# Mutating a minibinder against a Trichuris sulfur carrier protein

The target is the sulfur carrier subunit of molybdopterin synthase from Trichuris, and the binder is a 71-residue miniprotein.

Target sequence: MDVDASTEQSQIFVKLLFFASARELAHCSSVRLPISIQAAHRKLTGGELKAFIVERFPRLTSIAESCLLAVALNYVDTDDSVELYDGVEVALIPPISGG

Starting binder: NNSAETLLILKWVFASHFKNPRKYVSRIEEMKKEGKSEEEIMRYVRSFIENIPDKDQRDFLLRLVRKFIND

Structure prediction before any mutation:
């Protein structure tokens, strides 16, 4: 790999948390998700982050649009820029009926 | 407002784990308004989250409550 001297780490790990029906569809409550350092540096939007998650967990496709996305305990809307760093928590939280 | 957004996340997270999430969220809000210490509020929260099997989700919930208290 021919990486310039300013990028010494090839990837970070995001701590991905799935709640309620997202947990059921993903078949796990939490997982470490590798993201290339280049993708993390690009400052994805909330919508792009959801799409990235769905790409890895296609069973989430049916609920992803309705889910609340929280990054580092902060609400992230579709068009918001996301700061990702190694160990950051990303929570996908579907609405509960009656919401 | 960050406080309102934190409360929104808190409500949805509690709803994902508990059948009557309003009971717990309302009590936490009340304790915050009463000026209870962070220690007291977190002791209350720890007493009922033991049933959540995933440690990462328990830790997330604890940090979320702590953020809400300090907003």
């Amino acid at each position: 790999m021919d990486v310039d001297a300013s990028t010494e780490q090839s990837q970070i790990f995001v701590k991905l948390l799935f709640f309620a029906s997202a947990r059921e569809l993903a078949h796990c409550s939490s997982v470490r998700l590798p993201i290339s350092i280049q993708a993390a540096h690009r400052k994805l939007t909330g919508g792009e982050l959801k799409a990235f998650i769905v790409e890895r967990f296609p069973r989430l496709t049916s609920i992803a649009e309705s889910c609340l996305l929280a990054v580092a305990l902060n609400y992230v809307d579709t068009d918001d820029s996301v700061e990702l760093y190694d160990g950051v928590e990303v929570a996908l939280i579907p609405p509960i009926s009656g919401g | 407002n960050n406080s309102a957004e934190t409360l929104l996340i808190l409500k949805w997270v509690f709803a994902s784990h508990f059948k009557n999430p309003r009971k717990y969220v309302s009590r936490i809000e009340e304790m915050k308004k009463e000026g209870k210490s962070e220690e007291e509020i977190m002791r209350y929260v720890r007493s009922f989250i033991e049933n959540i099997p995933d440690k990462d989700q328990r830790d997330f919930l604890l940090r979320l409550v702590r953020k809400f208290i300090n907003d």

The binder lays its first and fourth helices against the target's strands and loops. On helix 1, Ile9, Trp12, Val13 and Ser16 cover a largely nonpolar target patch that includes Phe19, Leu68 and Ile93. On helix 4, Phe60 sits among target Leu17, Phe19, Leu73 and Ala91, while Asp56 and Arg63 form salt bridges with target Lys15 and Glu89.

Nothing here is measured: all structures and binding effects are computational predictions. Each mutant is built on, and compared with, the working design, meaning the best binder so far.

## Ala15 to Phe, Phe60 to Tyr and Arg63 to Thr

Do these mutations make a stronger binder, a weaker one, or no change?

Prediction: A weaker binder. Phe15 still touches target Ile96, and Tyr60 keeps the old ring's neighbours while bringing a hydroxyl among them. Thr63 rests on target Leu73 and cannot form the salt bridge to Glu89. That lost charge pair may matter, but the three mutations cannot be separated.

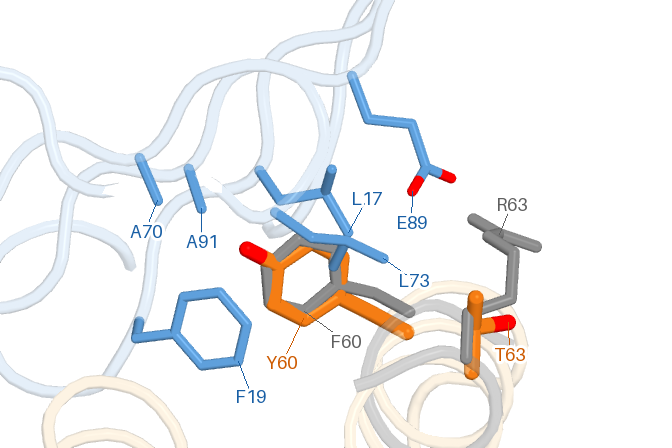
Phe60 to Tyr and Arg63 to Thr near target Phe19, Leu73 and Glu89, with old side chains gray, new ones orange and target residues blue. Throughout, dashed lines are the polar contacts of just the one model drawn; the discussion ignores those that don't recur across predictions.

## Leu64 to Phe

Does this mutation help, hurt or make no difference?

Prediction: It hurts. Both side chains meet target Leu73 on helix 4. Elsewhere, binder Ser16 gains hydrogen bonds to target Ala20 and Arg23, but binder Ile9 loses target Leu68, Ala70 and Asn74. The larger ring may shift the binder at the expense of helix 1 packing.

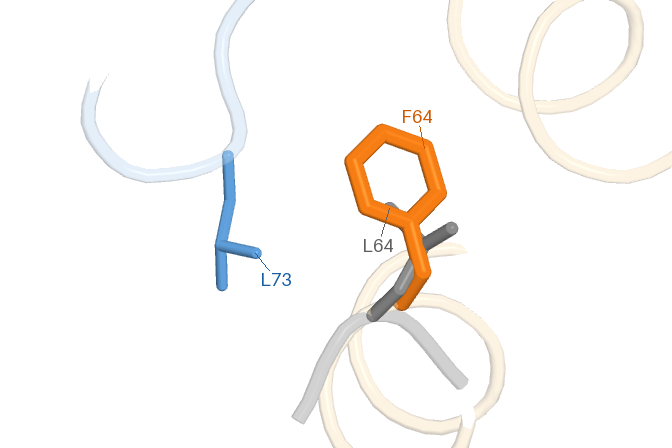
Leu64 to Phe beside target Leu73.

## Phe60 to Val

Would binding suffer with valine here?

Prediction: Yes, severely. Phenylalanine nestles among target Leu17, Phe19, Leu73 and Ala91, whereas valine only grazes the site and loses Ala91. Valine is also hydrophobic, so the likely problem is that it is too short to fill the space.

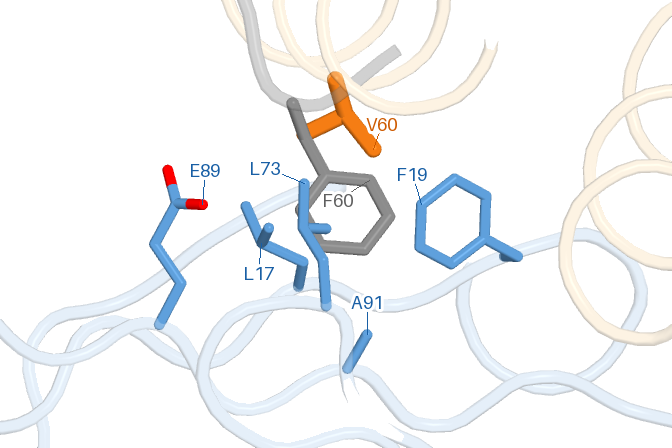
Phe60 to Val among target Leu17, Phe19, Leu73 and Ala91.

## Ile9 to Arg

What happens to binding?

Prediction: A large reduction. Ile9, on helix 1, lies against target Leu68, Ala70, Asn74 and Tyr75. With arginine, the model finds no reliable placement for the binder. A long, charged side chain probably suits this mostly nonpolar patch poorly.

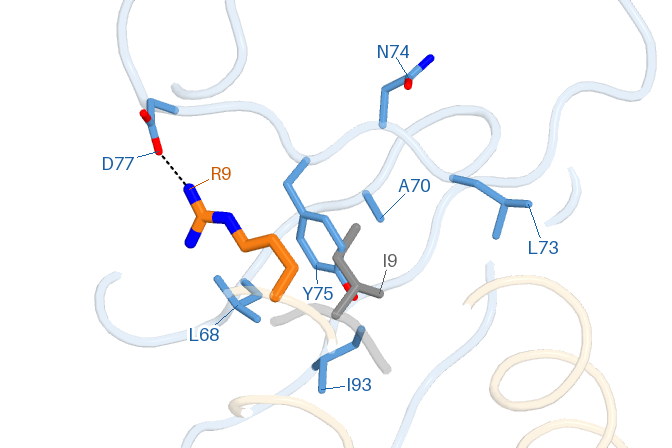
Ile9 to Arg near target Leu68, Ala70, Asn74 and Tyr75.

## Arg63 to Tyr

Is the effect on affinity positive, negative or null?

Prediction: Strongly negative. Tyrosine leans on target Leu73 but has no positive charge to pair with Glu89. The missing salt bridge is a likely cause. The earlier mutant containing Thr63 also lacks it and suffers less, so the ring's bulk may contribute too.

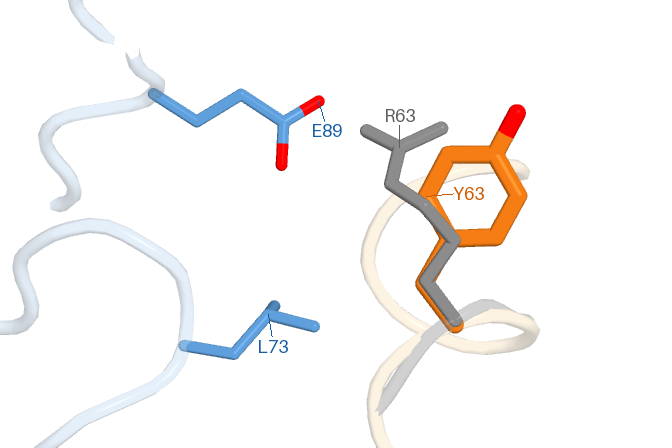
Arg63 to Tyr beside target Leu73 and Glu89.

## Asp54 to Gly, Phe60 to Pro and Arg63 to Asn

Does this mutant lose affinity for the target?

Prediction: Yes, a great deal. Its position on the target is uncertain, so no new contacts can be described. It removes a loop side chain that touches target Ser29, the ring at position 60 and the charge facing target Glu89. Proline may also distort helix 4, though no single cause is isolated.

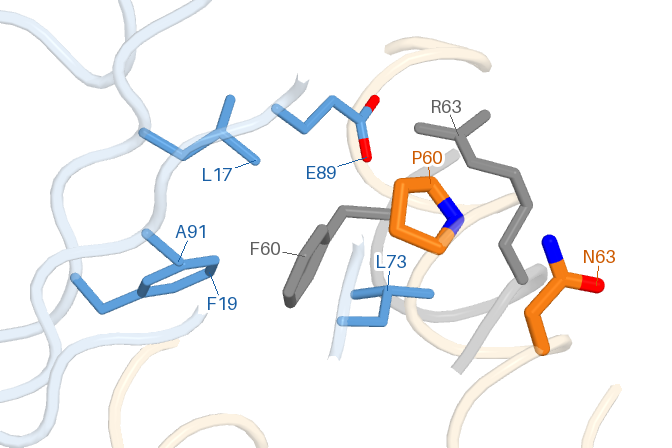
Phe60 to Pro and Arg63 to Asn near target Phe19, Leu73 and Glu89.

## Ser16 to Gly, Phe60 to Ala and Lys67 to Tyr

Is this a stronger binder, a weaker one, or unchanged?

Prediction: A much weaker binder, with no trustworthy bound arrangement. In the working design, Ser16 meets target Phe19 and Ala20, and Lys67 hydrogen-bonds to target Asn74. Given the valine result, shrinking Phe60 is a plausible cause, but helix-loosening glycine and the replaced lysine could add to it.

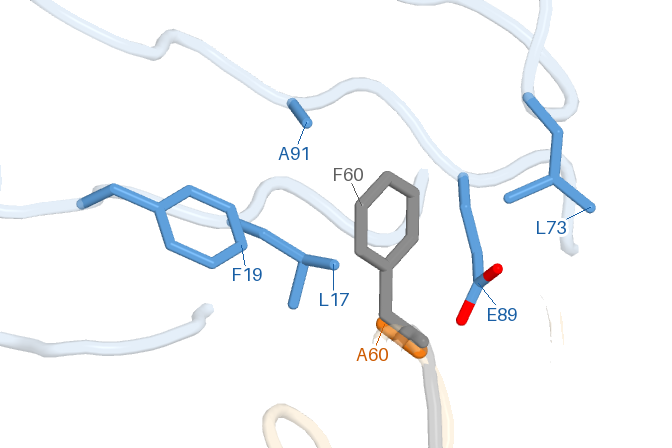
Phe60 to Ala, with the mutant overlaid on the earlier design's pose, near target Leu17, Phe19 and Leu73.

## Ser16 to Val, Phe60 to Arg and Arg63 to Tyr

Are these mutations helpful, harmful or neutral?

Prediction: Very harmful. The model cannot settle on a complex. Arg60 would bring charge into the hydrophobic site around target Leu17 and Phe19, and Tyr63 is already costly alone. The effect of branched valine beside target Ala20 cannot be read from this combination.

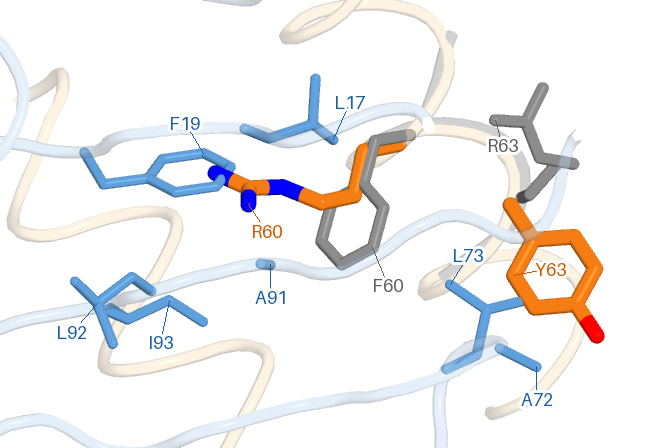
Phe60 to Arg and Arg63 to Tyr, with the mutant overlaid on the earlier design's pose, near target Phe19, Leu73 and Ile93.

## Val13 to Glu

Does glutamate here hurt binding?

Prediction: Yes, badly. Val13, on helix 1, sits against target Phe19 and Ile93, and the mutant has no dependable docked position. Neither neighbour can compensate a negative charge, so burying one between them is probably expensive.

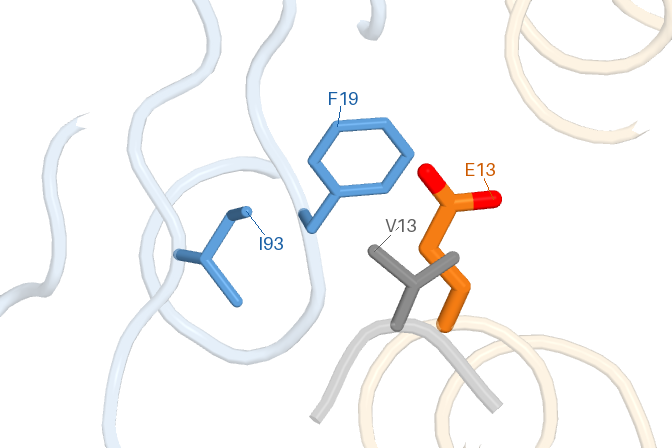
Val13 to Glu beside target Phe19 and Ile93.

## Ser16 to Phe

What is the outcome for binding?

Prediction: A steep drop. Serine touches target Phe19 and Ala20, but the new ring keeps only Ala20. Binder Val13 also loses target Ile93, Ile9 loses target Ala70, and Gln57 loses its hydrogen bond to the target Ser29 backbone. This spot on helix 1 seems too tight for a large side chain.

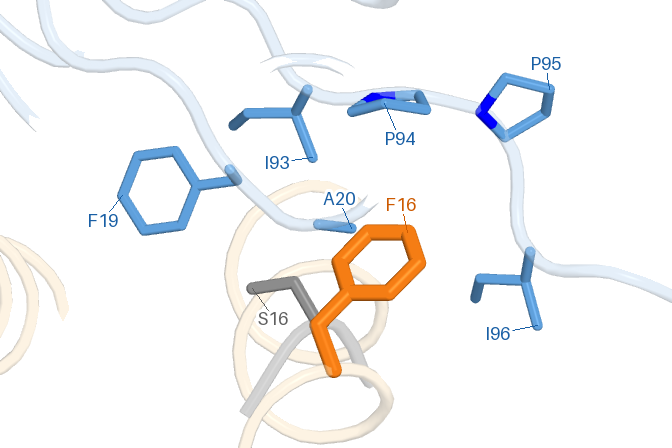
Ser16 to Phe near target Phe19, Ala20 and Ile93.

## Ile9 to Leu, Ala15 to Thr and Lys67 to Glu

Is the change in affinity positive, negative or null?

Prediction: Negative. Leu9 keeps target Ala70 and gains Leu73, but leaves Leu68, Asn74 and Tyr75. Thr15 stays on target Ile96, while Glu67 drops the hydrogen bond to target Asn74. Binder Leu8 and Val13 also lose packing, and a new salt bridge from Asp56 to target Arg32 apparently fails to compensate. The loss cannot be assigned to any one mutation.

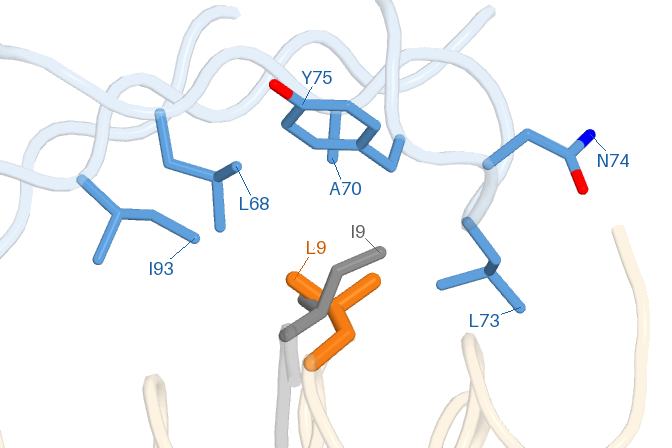
Ile9 to Leu near target Leu68, Ala70, Leu73 and Tyr75.

## Gln57 to Phe

Does this mutant give up affinity?

Prediction: Yes, a lot. The Gln57 amide, on helix 4, hydrogen-bonds to the backbone of target Phe18 and Ser29. Phenylalanine preserves the contact with target Phe19 but cannot make those bonds. They probably anchor the helix, and a new salt bridge from binder Asp54 to target Arg23 does not make up for them.

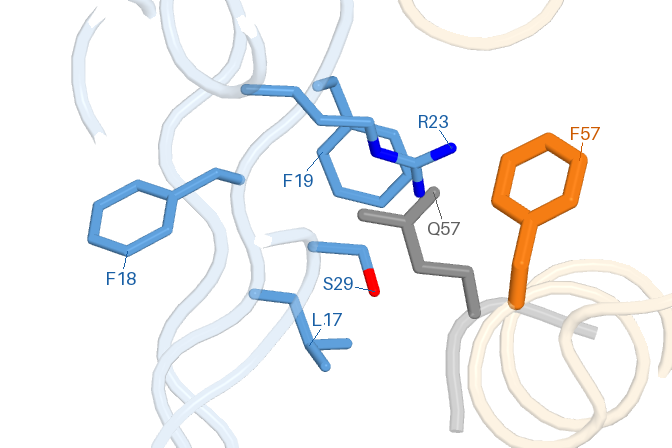
Gln57 to Phe near target Phe18, Phe19, Arg23 and Ser29.

## Phe60 to His

Does histidine give stronger, weaker or unchanged binding?

Prediction: Weaker binding. His60 keeps target Leu17 and Leu73 and touches Glu89, but loses Phe19 and Ala91. The penalty is milder than with valine, suggesting that a smaller, more polar ring partly fills the role of phenylalanine.

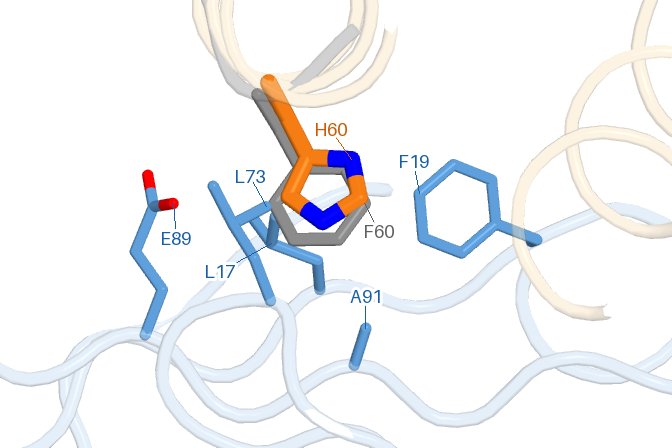
Phe60 to His among target Leu17, Phe19, Leu73 and Glu89.

## Trp12 to Asn

Does this mutation help, hurt or do neither?

Prediction: It helps. Tryptophan spreads from helix 1 over target Leu68, Ile93, Pro94 and Pro95. Asparagine keeps Leu68 and Pro95, reaches Ile96 and hydrogen-bonds to its backbone. Binder Arg63 gains target Leu73, although Ile9 loses target Leu68 and Asn74. A well-placed polar group appears to be worth more than bulk beside this loop. This mutant becomes the working design.

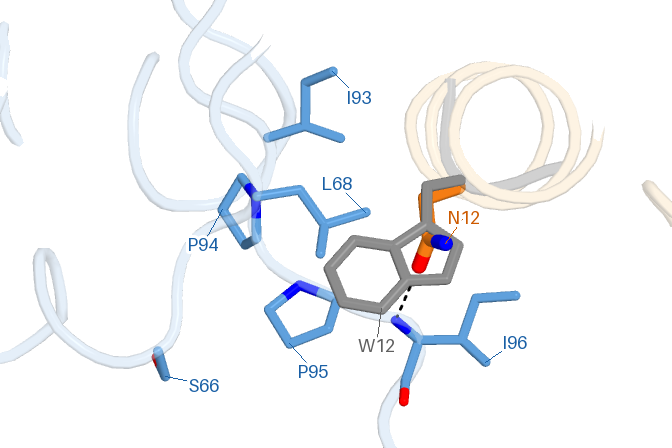
Trp12 to Asn near target Leu68, Pro95 and Ile96.

## Glu5 to Gln

Would binding suffer from this swap?

Prediction: No, it is essentially neutral. Both side chains rest on target Tyr75 near the start of helix 1, suggesting that the charge matters little. The working design keeps Glu5.

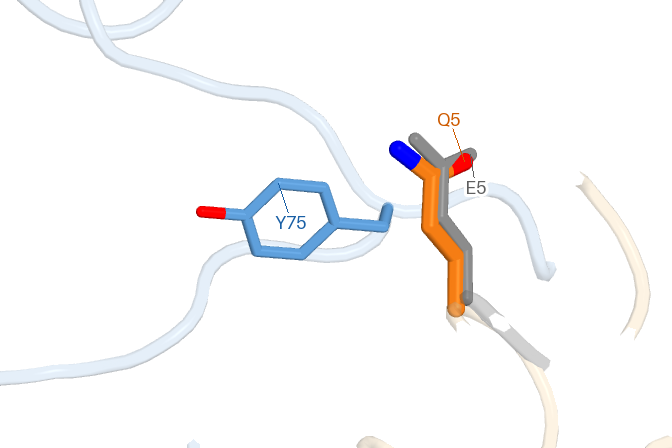
Glu5 to Gln beside target Tyr75.

## Ile9 to Leu, Val13 to Ala and Ser16 to Ala

How does binding respond?

Prediction: It improves. Ile9 in the working design touches only target Tyr75, and Leu9 adds Leu68 and Ala70. Ala13 keeps target Phe19 but releases Ile93, which binder Phe60 now reaches. Ala16 retains target Phe19 and Ala20, and binder Asp54 gains a hydrogen bond to target Ser29.

Small, helix-friendly alanines may let the binder seat better. No mutation earns the credit alone, and Leu9 also appears in an earlier, unfavorable combination. All three are carried forward.

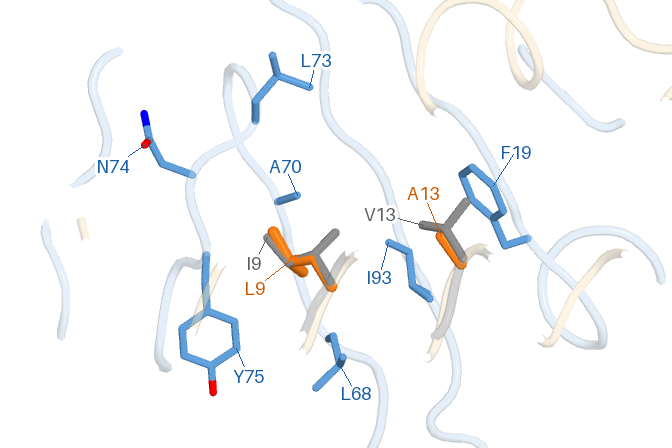
Ile9 to Leu and Val13 to Ala near target Phe19, Leu68, Tyr75 and Ile93.

## The final design

The best design combines Ile9 to Leu, Trp12 to Asn, Val13 to Ala and Ser16 to Ala, all on helix 1. It is predicted to bind far better than the starting design, and its interface is modelled with confidence.

Final binder: NNSAETLLLLKNAFAAHFKNPRKYVSRIEEMKKEGKSEEEIMRYVRSFIENIPDKDQRDFLLRLVRKFIND

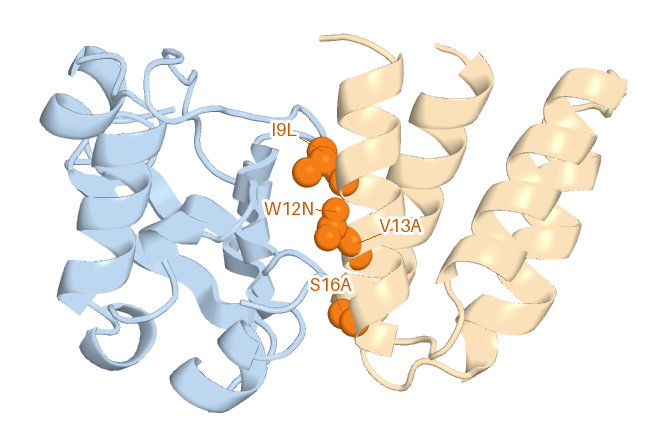
The whole final complex, with the target pale blue, the binder pale orange and side chains that differ from the start as orange spheres.

## What does this target want from a binder?

On helix 4, the predictions favor a full hydrophobic ring at position 60, with phenylalanine the best tried against target Leu17, Phe19, Leu73 and Ala91. They favor Gln57 for its hydrogen bonds to the target backbone, Arg63 opposite target Glu89, and leucine over phenylalanine at 64. Binder Asp56 and Lys67 keep their polar contacts with target Lys15 and Asn74, but neither is tested alone.

On helix 1, they favor an aliphatic residue at 9, asparagine at 12 to bond with the target Ile96 backbone, and small, uncharged residues at 13 and 16 against target Phe19. Position 5 accepts glutamate or glutamine.

The predictions argue against charge at 9 or 13, bulk at 16, a short or polar residue at 60, and trading the polar anchors at 57 and 63 for aromatic rings.